The binder covers a mixed surface on adenylyl-sulfate kinase from Pseudomonadota: a leucine-rich hydrophobic patch and, beside it, a polar pocket edged with basic side chains. The binder is a 67-residue minibinder of two helices joined by a long acidic loop.

Target sequence: MPSPILADLKSPQSSMSHVFWLTGLPAAGKTTLAKALEQRLKAVGRQALVLDGDELRRGLCADLGMSDADRRENIRRAGEVAALLQRSGLDVICAFVSPFNEDRQRVRQLFATGQFTEVHVSTSLQVCMQRDPKGLYARAQRGELHNLTGWDAPFEVPLAAEFSFDSHTMSTEHLLDALCERAVQAS

Starting binder sequence: DNEKMRKDLEDIIDFLKAMLRNADNGDDDDGDYEDDDDDDDGKDNEDYREQLQFAIRFAEERLEELQ

Predicted complex (target, then binder):
């Protein structure tokens, strides 16, 4: 029989909220998907917040650059914030390049089974470079920017993402339905 | 239990308020950040600010309920 202490650890708040971790190359479409998912979750009555890596770098992570060590620390901080927000009762949608499998795995381990969904926004480097909405790839080609993920810094393809979504060739609607269903059924 | 939840909510409120203050700084940099993959749009920042404000109120109401 399960102990009373284990039953007490199953607080309703922690079992109702979900974390979505969107990983992929710069310009892959992570923020667009994150905003669409947030709107879909709100439409079904949930409270949701998008955590965007650029927003964190303007505050919590303003001391961090683009070295591998700084990328790892950025993800560590993002994961801990997401865990606190999730425990407070918010769905959290994290949009980070997050290039290293080990870091994504550490973040995943902060959450119970069924409370964390990883989405690989798998849009190819070639498409990301053609989009280049902030001019980052063009600046890297000119030597004006260094350590850009996918150009001169590595991106490790996720080993265990629950979903893969190519924003160039795939429609978001079926993915959004599936992501919302995971959050609703977990609650 | 309520003590741990109260502390967590206080930490989250502080964090969300800090994010809200930073959201109004705007783009004062060249955009070396690689995580945002949309064209900059001032309307997105206003929506984000409103979402942070709702999240803060949500957490504050939860904290008051622990009274």
């Amino acid at each position: 029989m399960p102990s009373p202490i284990l039953a007490d650890l199953k607080s309703p708040q922690s079992s109702m909220s979900h974390v979505f971790w969107l990983t992929g190359l710069p310009a892959a479409g992570k923020t667009t998907l994150a905003k669409a998912l947030e709107q879909r979750l709100k439409a079904v009555g949930r409270q949701a917040l998008v955590l965007d890596g650029d927003e964190l770098r303007r505050g919590l992570c303003a001391d961090l650059g683009m070295s591998d060590a700084d990328r790892r620390e950025n993800i560590r901080r993002a994961g801990e914030v997401a865990a606190l927000l999730q425990r407070s009762g918010l769905d959290v949608i994290c949009a980070f390049v997050s290039p290293f499998n080990e870091d994504r795995q550490r973040v995943r381990q902060l959450f119970a089974t069924g409370q964390f969904t990883e989405v690989h926004v798998s849009t190819s480097l070639q498409v990301c470079m053609q989009r280049d909405p902030k001019g980052l790839y063009a600046r890297a080609q000119r030597g004006e920017l260094h350590n850009l993920t996918g150009w001169d810094a590595p991106f490790e393809v996720p080993l265990a993402a629950e979903f893969s979504f190519d924003s160039h060739t795939m429609s978001t609607e079926h993915l959004l339905d599936a992501l919302c269903e995971r959050a609703v059924q977990a609650s | 239990d309520n003590e741990k939840m109260r502390k967590d909510l206080e930490d989250i409120i502080d964090f969300l308020k800090a994010m809200l203050r930073n959201a109004d700084n705007g783009d004062d940099d060249d955009g070396d950040y690689e995580d945002d993959d949309d064209d900059d749009d001032g309307k997105d920042n206003e929506d984000y600010r409103e979402q942070l404000q709702f999240a803060i109120r949500f957490a504050e109401e939860r904290l008051e309920e622990l009274q």

At the start, the binder's first helix lies across target Leu51, Leu60, Val81, Leu84 and Leu85. Its loop reaches the pocket around target Gly29, Lys30 and Arg71, and its second helix runs past target Glu38, Gln47 and Leu90. All structures and binding outcomes described here are computed, not measured. Each design carries substitutions in the parent, the best binder up to that point, and is compared with it.

## Design 1: E34D and D37T

In the binder's loop, Glu34 forms a salt bridge with target Arg71 and hydrogen-bonds to Thr149, while Asp37 hydrogen-bonds to the target backbone from Ala28 to Thr31. In this binder, E34D with D37T is predicted to leave binding essentially unchanged, and the parent stays. The binder adopts a different pose, in which neither new residue has a stable contact. The contacts do not explain the tie.

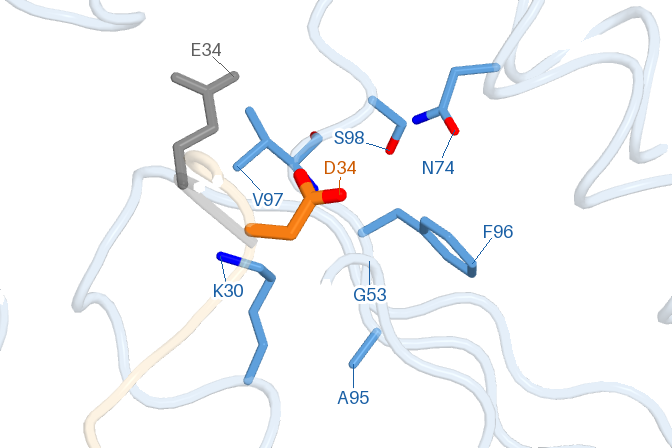
E34D near target Lys30, Asn74, Phe96 and Val97, with the old side chain gray, the new one orange and target residues blue. Dashes in these pictures mark polar contacts in a single prediction; the text goes by what most predictions agree on, which may be fewer bonds.

## Design 2: Q51S

Gln51, in the binder's second helix, rests against target Glu38. The Q51S variant is predicted to bind the target better and becomes the parent. Ser51 hydrogen-bonds to target Glu38 and Lys42, and binder Ala55 now meets target Leu90. A short side chain probably lets the helix settle closer, while its hydroxyl, both donor and acceptor, suits the two oppositely charged neighbors.

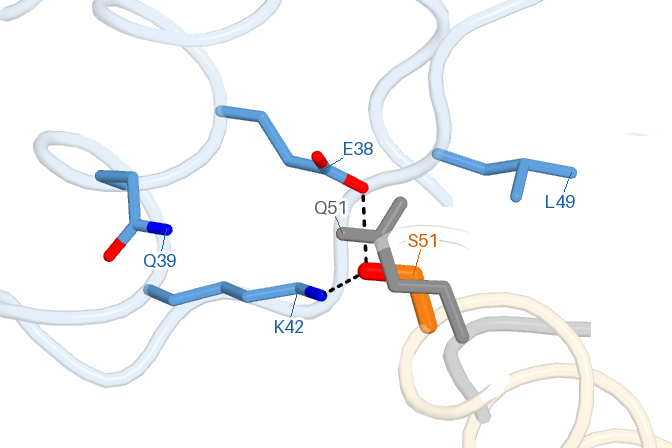
Q51S with target Glu38, Gln39, Lys42 and Leu49.

## Design 3: D29E

Binder Asp29, in the loop, only grazes target Arg58. Following D29E, the binder is expected to bind about as tightly as the parent, which is retained. Glu29 finds no lasting partner. Lengthening a peripheral side chain while keeping its charge seems to matter little.

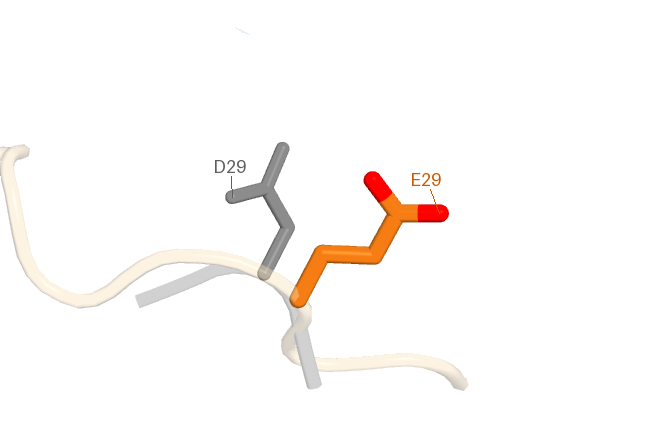
D29E, with no target residue close enough to be drawn.

## Design 4: L16A and F54L

Leu16 in the binder's first helix contacts target Leu85, and Phe54 in the second lies against target Gln47. Together, L16A and F54L yield a binder predicted to grip the target less firmly, and they are dropped. The variant cannot be placed reliably on the target. Both substitutions remove nonpolar bulk and may loosen the packing, but their effects cannot be separated.

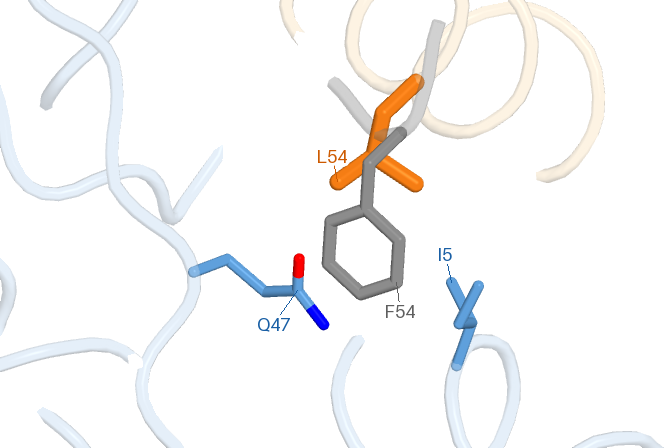
F54L with target Ile5 and Gln47.

## Design 5: F58W

Binder Phe58, in the second helix, sits against target Gln47, Gly89 and Leu90. In this binder, F58W reduces predicted binding and is not kept. No dependable pose emerges, so the new contacts are unknown. The larger indole may not fit a site that accommodates a phenyl ring.

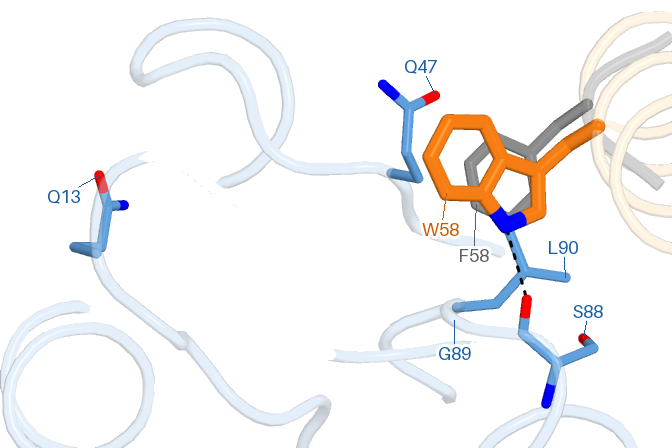
F58W with target Gln13, Gln47, Ser88, Gly89 and Leu90.

## Design 6: Y48I and F58V

Both positions lie in the binder's second helix, where Tyr48 contacts target Glu55 and Phe58 covers target Gln47, Gly89 and Leu90. The Y48I/F58V variant is predicted to bind worse, so the parent stands. Ile48 has no stable contact, and Val58 reaches only target Ser88. The pose shifts, separating binder Asp8 from target Leu84 and Arg87. Small branched side chains probably cannot replace the broad rings; taken with F58W, this suggests that position 58 favors a side chain of phenylalanine's size.

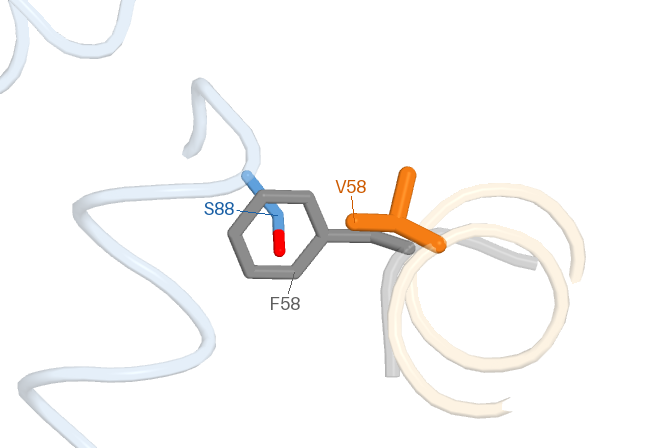
F58V with target Ser88, the parent superposed on the variant's pose.

## Design 7: D8S and S51G

Asp8, in the binder's first helix, touches target Leu84 and forms a salt bridge with Arg87; binder Ser51 hydrogen-bonds to target Glu38 and Lys42. Following D8S and S51G, the binder is expected to bind far less tightly, and both are discarded. Its placement is uncertain. The pair removes a polar anchor from each helix, and glycine tends to destabilize helices, so either substitution could be responsible.

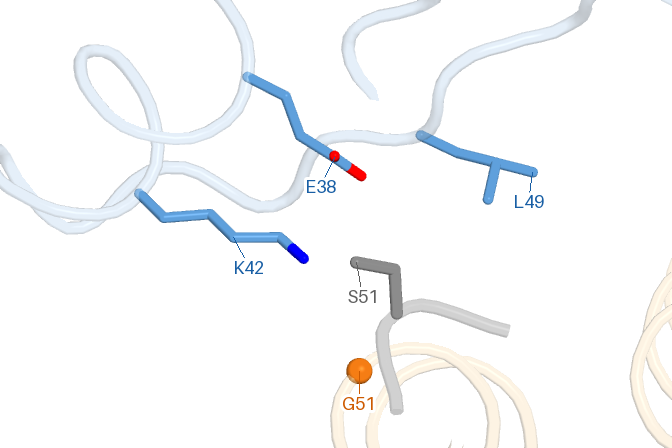
S51G with target Glu38, Lys42 and Leu49, the variant superposed on the parent's pose.

## Design 8: F15A and D39N

Phe15, in the binder's first helix, nestles among target Leu51, Leu56, Leu60 and Val81, while loop residue Asp39 brushes target Pro133. F15A with D39N yields a binder with a weaker predicted grip, and the parent remains. Ala15 reaches only target Leu60, and Asn39 has no regular partner. The pose shifts, and binder Asp8 loses target Leu84 and Arg87. An underfilled hydrophobic patch is the likelier cause, although D39N may contribute.

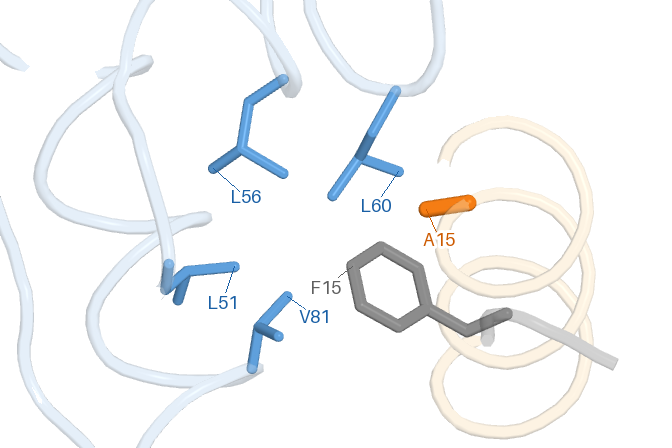
F15A with target Leu51, Leu56, Leu60 and Val81.

## Design 9: D30I and D47V

Neither Asp30 in the binder's loop nor Asp47 in its second helix has a persistent target contact. In this binder, D30I with D47V reduces predicted binding, and neither is kept. The complex has no well-defined pose. Lost contacts cannot account for this; replacing acids with branched hydrophobic residues may disturb the binder's own structure or its attraction to the basic pocket.

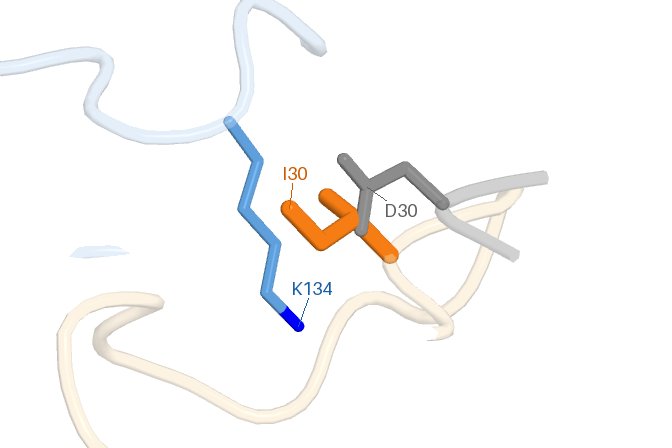
D30I with target Lys134.

## Design 10: D36S and E61A

Binder Asp36, in the loop, makes a backbone hydrogen bond to target Asp54 but holds its charge close to both Asp52 and Asp54. Glu61, in the binder's second helix, has no stable contact. The D36S/E61A variant is predicted to bind better and becomes the parent. Ser36 keeps the hydrogen bond without the like charge, Ala61 grazes target Leu9, and binder Glu34 gains target Leu148. Relief of repulsion is a plausible reason, though D36S is not tested alone.

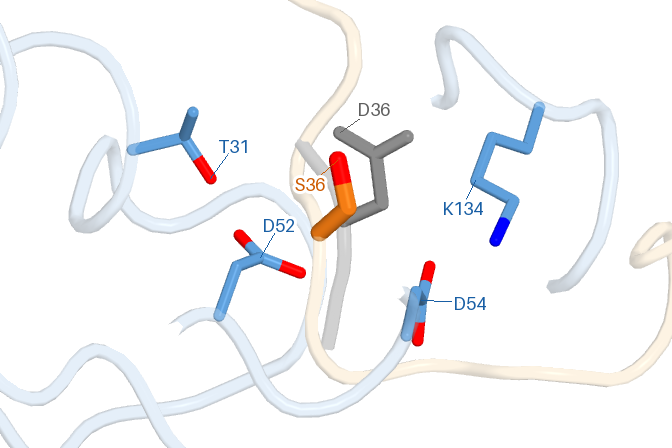
D36S with target Thr31, Asp52, Asp54 and Lys134.

## Design 11: F15Q

Binder Phe15 still occupies the patch formed by target Leu51, Leu56, Leu60 and Val81. Following F15Q, the binder is expected to bind far less tightly, and the parent is retained. Gln15 touches target Leu56 and Leu60 and hydrogen-bonds to the backbone of Glu55 and Leu60, but the pose shifts and binder Asp8 again leaves target Arg87. These hydrogen bonds apparently cannot compensate for the lost ring. The alanine and glutamine results both point to a need for nonpolar bulk.

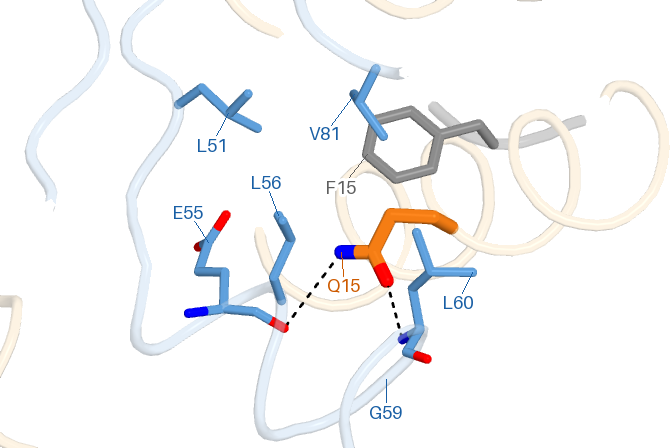
F15Q with target Leu51, Glu55, Leu56, Leu60 and Val81.

## Design 12: D27L and R57L

Asp27 in the binder's loop has no lasting contact, and Arg57 in its second helix just reaches target Ile5. D27L with R57L yields a binder predicted to grip less firmly, and the pair is dropped. Leu27 gains a backbone hydrogen bond to target Arg58, while Leu57 has no stable partner. The contacts offer no clear explanation, although largely exposed sites may be poor places for leucine.

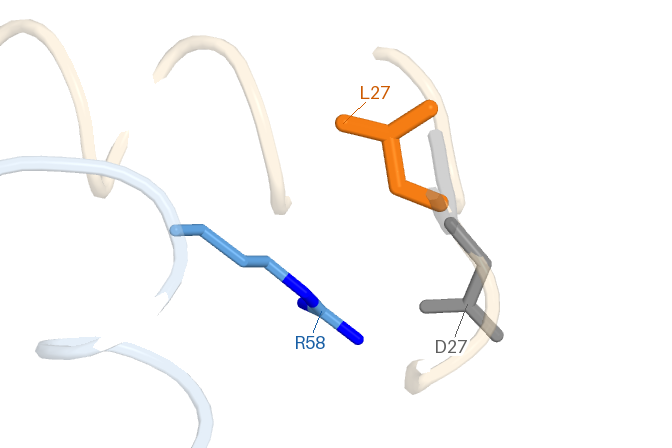
D27L with target Arg58.

## Design 13: E65P

Glu65, near the end of the binder's second helix, makes no persistent target contact. In this binder, E65P does not appreciably alter predicted binding, so the parent stays. Pro65 likewise has no partner, though binder Asp28 gains a salt bridge with target Arg58. Proline disrupts helices, but this close to the terminus it probably has little to disturb.

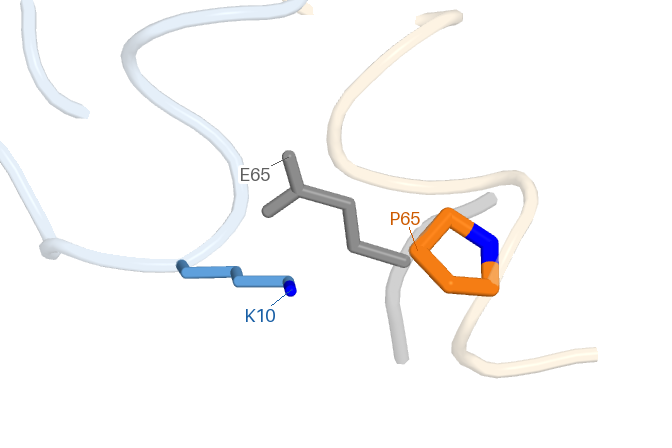
E65P with target Lys10.

## Design 14: D8P and R57E

Binder Asp8 contacts target Leu84 and pairs with Arg87, while binder Arg57 skims target Ile5. The D8P/R57E variant is predicted to bind worse and is not kept. Pro8 still touches target Leu84 but cannot form the salt bridge, and Glu57 has no stable contact. Binder Met5 meets target Arg87, and binder Asn22 leaves target Arg58. The missing salt bridge would fit design 7 as well, but a proline within the helix or the charge reversal at position 57 could also matter.

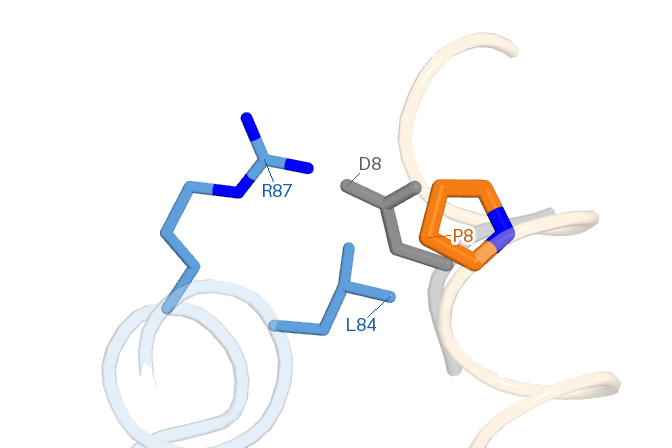
D8P with target Leu84 and Arg87.

## Design 15: I12A and A59L

Ile12, in the binder's first helix, lies on target Leu84 and Leu85, and Ala59, in the second, has no regular contact. Following I12A and A59L, the binder is expected to bind far more tightly, and it becomes the parent. Ala12 keeps target Leu84, and Leu59 packs against target Ser88 and Leu90. Binder Asp11 now reaches target Leu84, Phe15 reaches target Leu85, and Asp38 forms a salt bridge with target Lys35. Moving bulk from one helix to the other may seat both more snugly, but neither substitution can be credited alone.

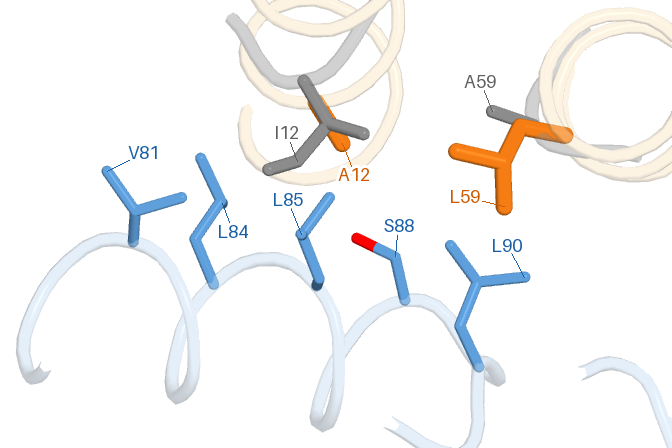
I12A and A59L with target Val81, Leu84, Leu85, Ser88 and Leu90.

## Design 16: N22D and N45Q

Asn22, late in the binder's first helix, touches target Arg58, while Asn45 in the second helix has no lasting contact. N22D with N45Q yields a binder predicted to grip about as firmly as the parent, which stands. Asp22 stays against target Arg58 without forming a salt bridge, and Gln45 only brushes that arginine. Small gains and losses elsewhere may cancel.

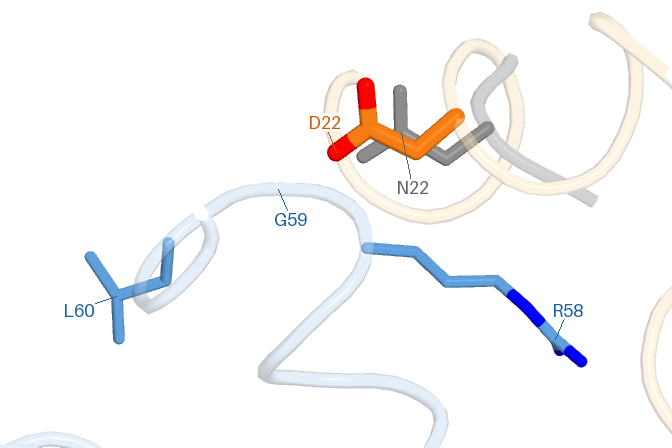
N22D with target Arg58, Gly59 and Leu60.

## Design 17: G31V

Gly31, in the binder's loop, makes a backbone hydrogen bond to target Arg139. In this binder, G31V leaves predicted binding about the same and is not adopted. Val31 has no stable contact, while binder Ser36 gains a backbone hydrogen bond to target Lys134. The loop seems able to trade one contact for another.

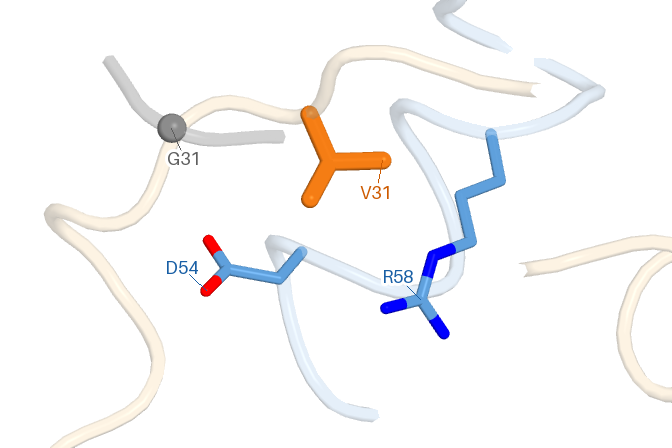
G31V with target Asp54 and Arg58, the parent superposed on the variant's pose.

## The binder and its interface

The best binder is design 15, which carries I12A, D36S, Q51S, A59L and E61A. It is predicted to bind far better than the starting sequence, and its interface is modelled with confidence.

Its sequence: DNEKMRKDLEDAIDFLKAMLRNADNGDDDDGDYEDSDDDDDGKDNEDYRESLQFAIRFLEARLEELQ

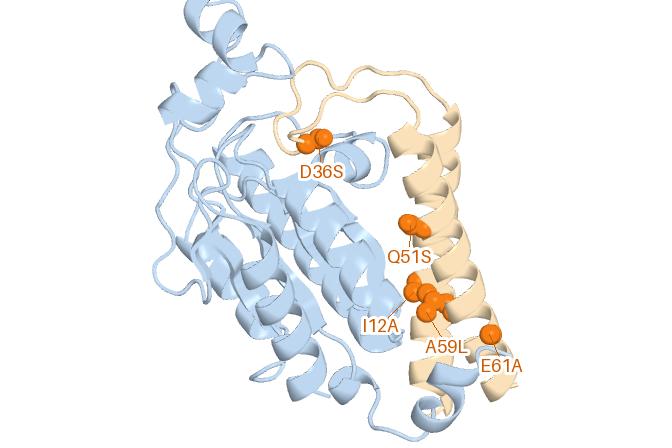
The whole complex, with the target pale blue, the binder pale orange and side chains that differ from the start shown as orange spheres.

The predictions favor a binder whose helices fit closely over the target's hydrophobic surface. Binder position 15 calls for a large nonpolar side chain, such as phenylalanine, among target Leu51, Leu56, Leu60, Val81 and Leu85. Phenylalanine is also preferred at binder position 58, beside target Leu90, along with the combination of a small residue at 12 and leucine at 59. Binder Leu16, Tyr48 and Phe54 appear worth keeping, although each is changed only in a pair.

Among the binder's polar positions, the predictions favor serine at 51 for target Glu38 and Lys42 and, less certainly, an acid at 8 for target Arg87 and a neutral residue at 36 near target Asp52 and Asp54. Binder Glu34 and Asp37 reach into the pocket, but design 1 leaves their necessity unproven. The predictions argue against a small or polar residue at 15 and tryptophan at 58 and, on the evidence of paired substitutions, against glycine or proline at helical contact sites and hydrophobic replacements for peripheral charged residues.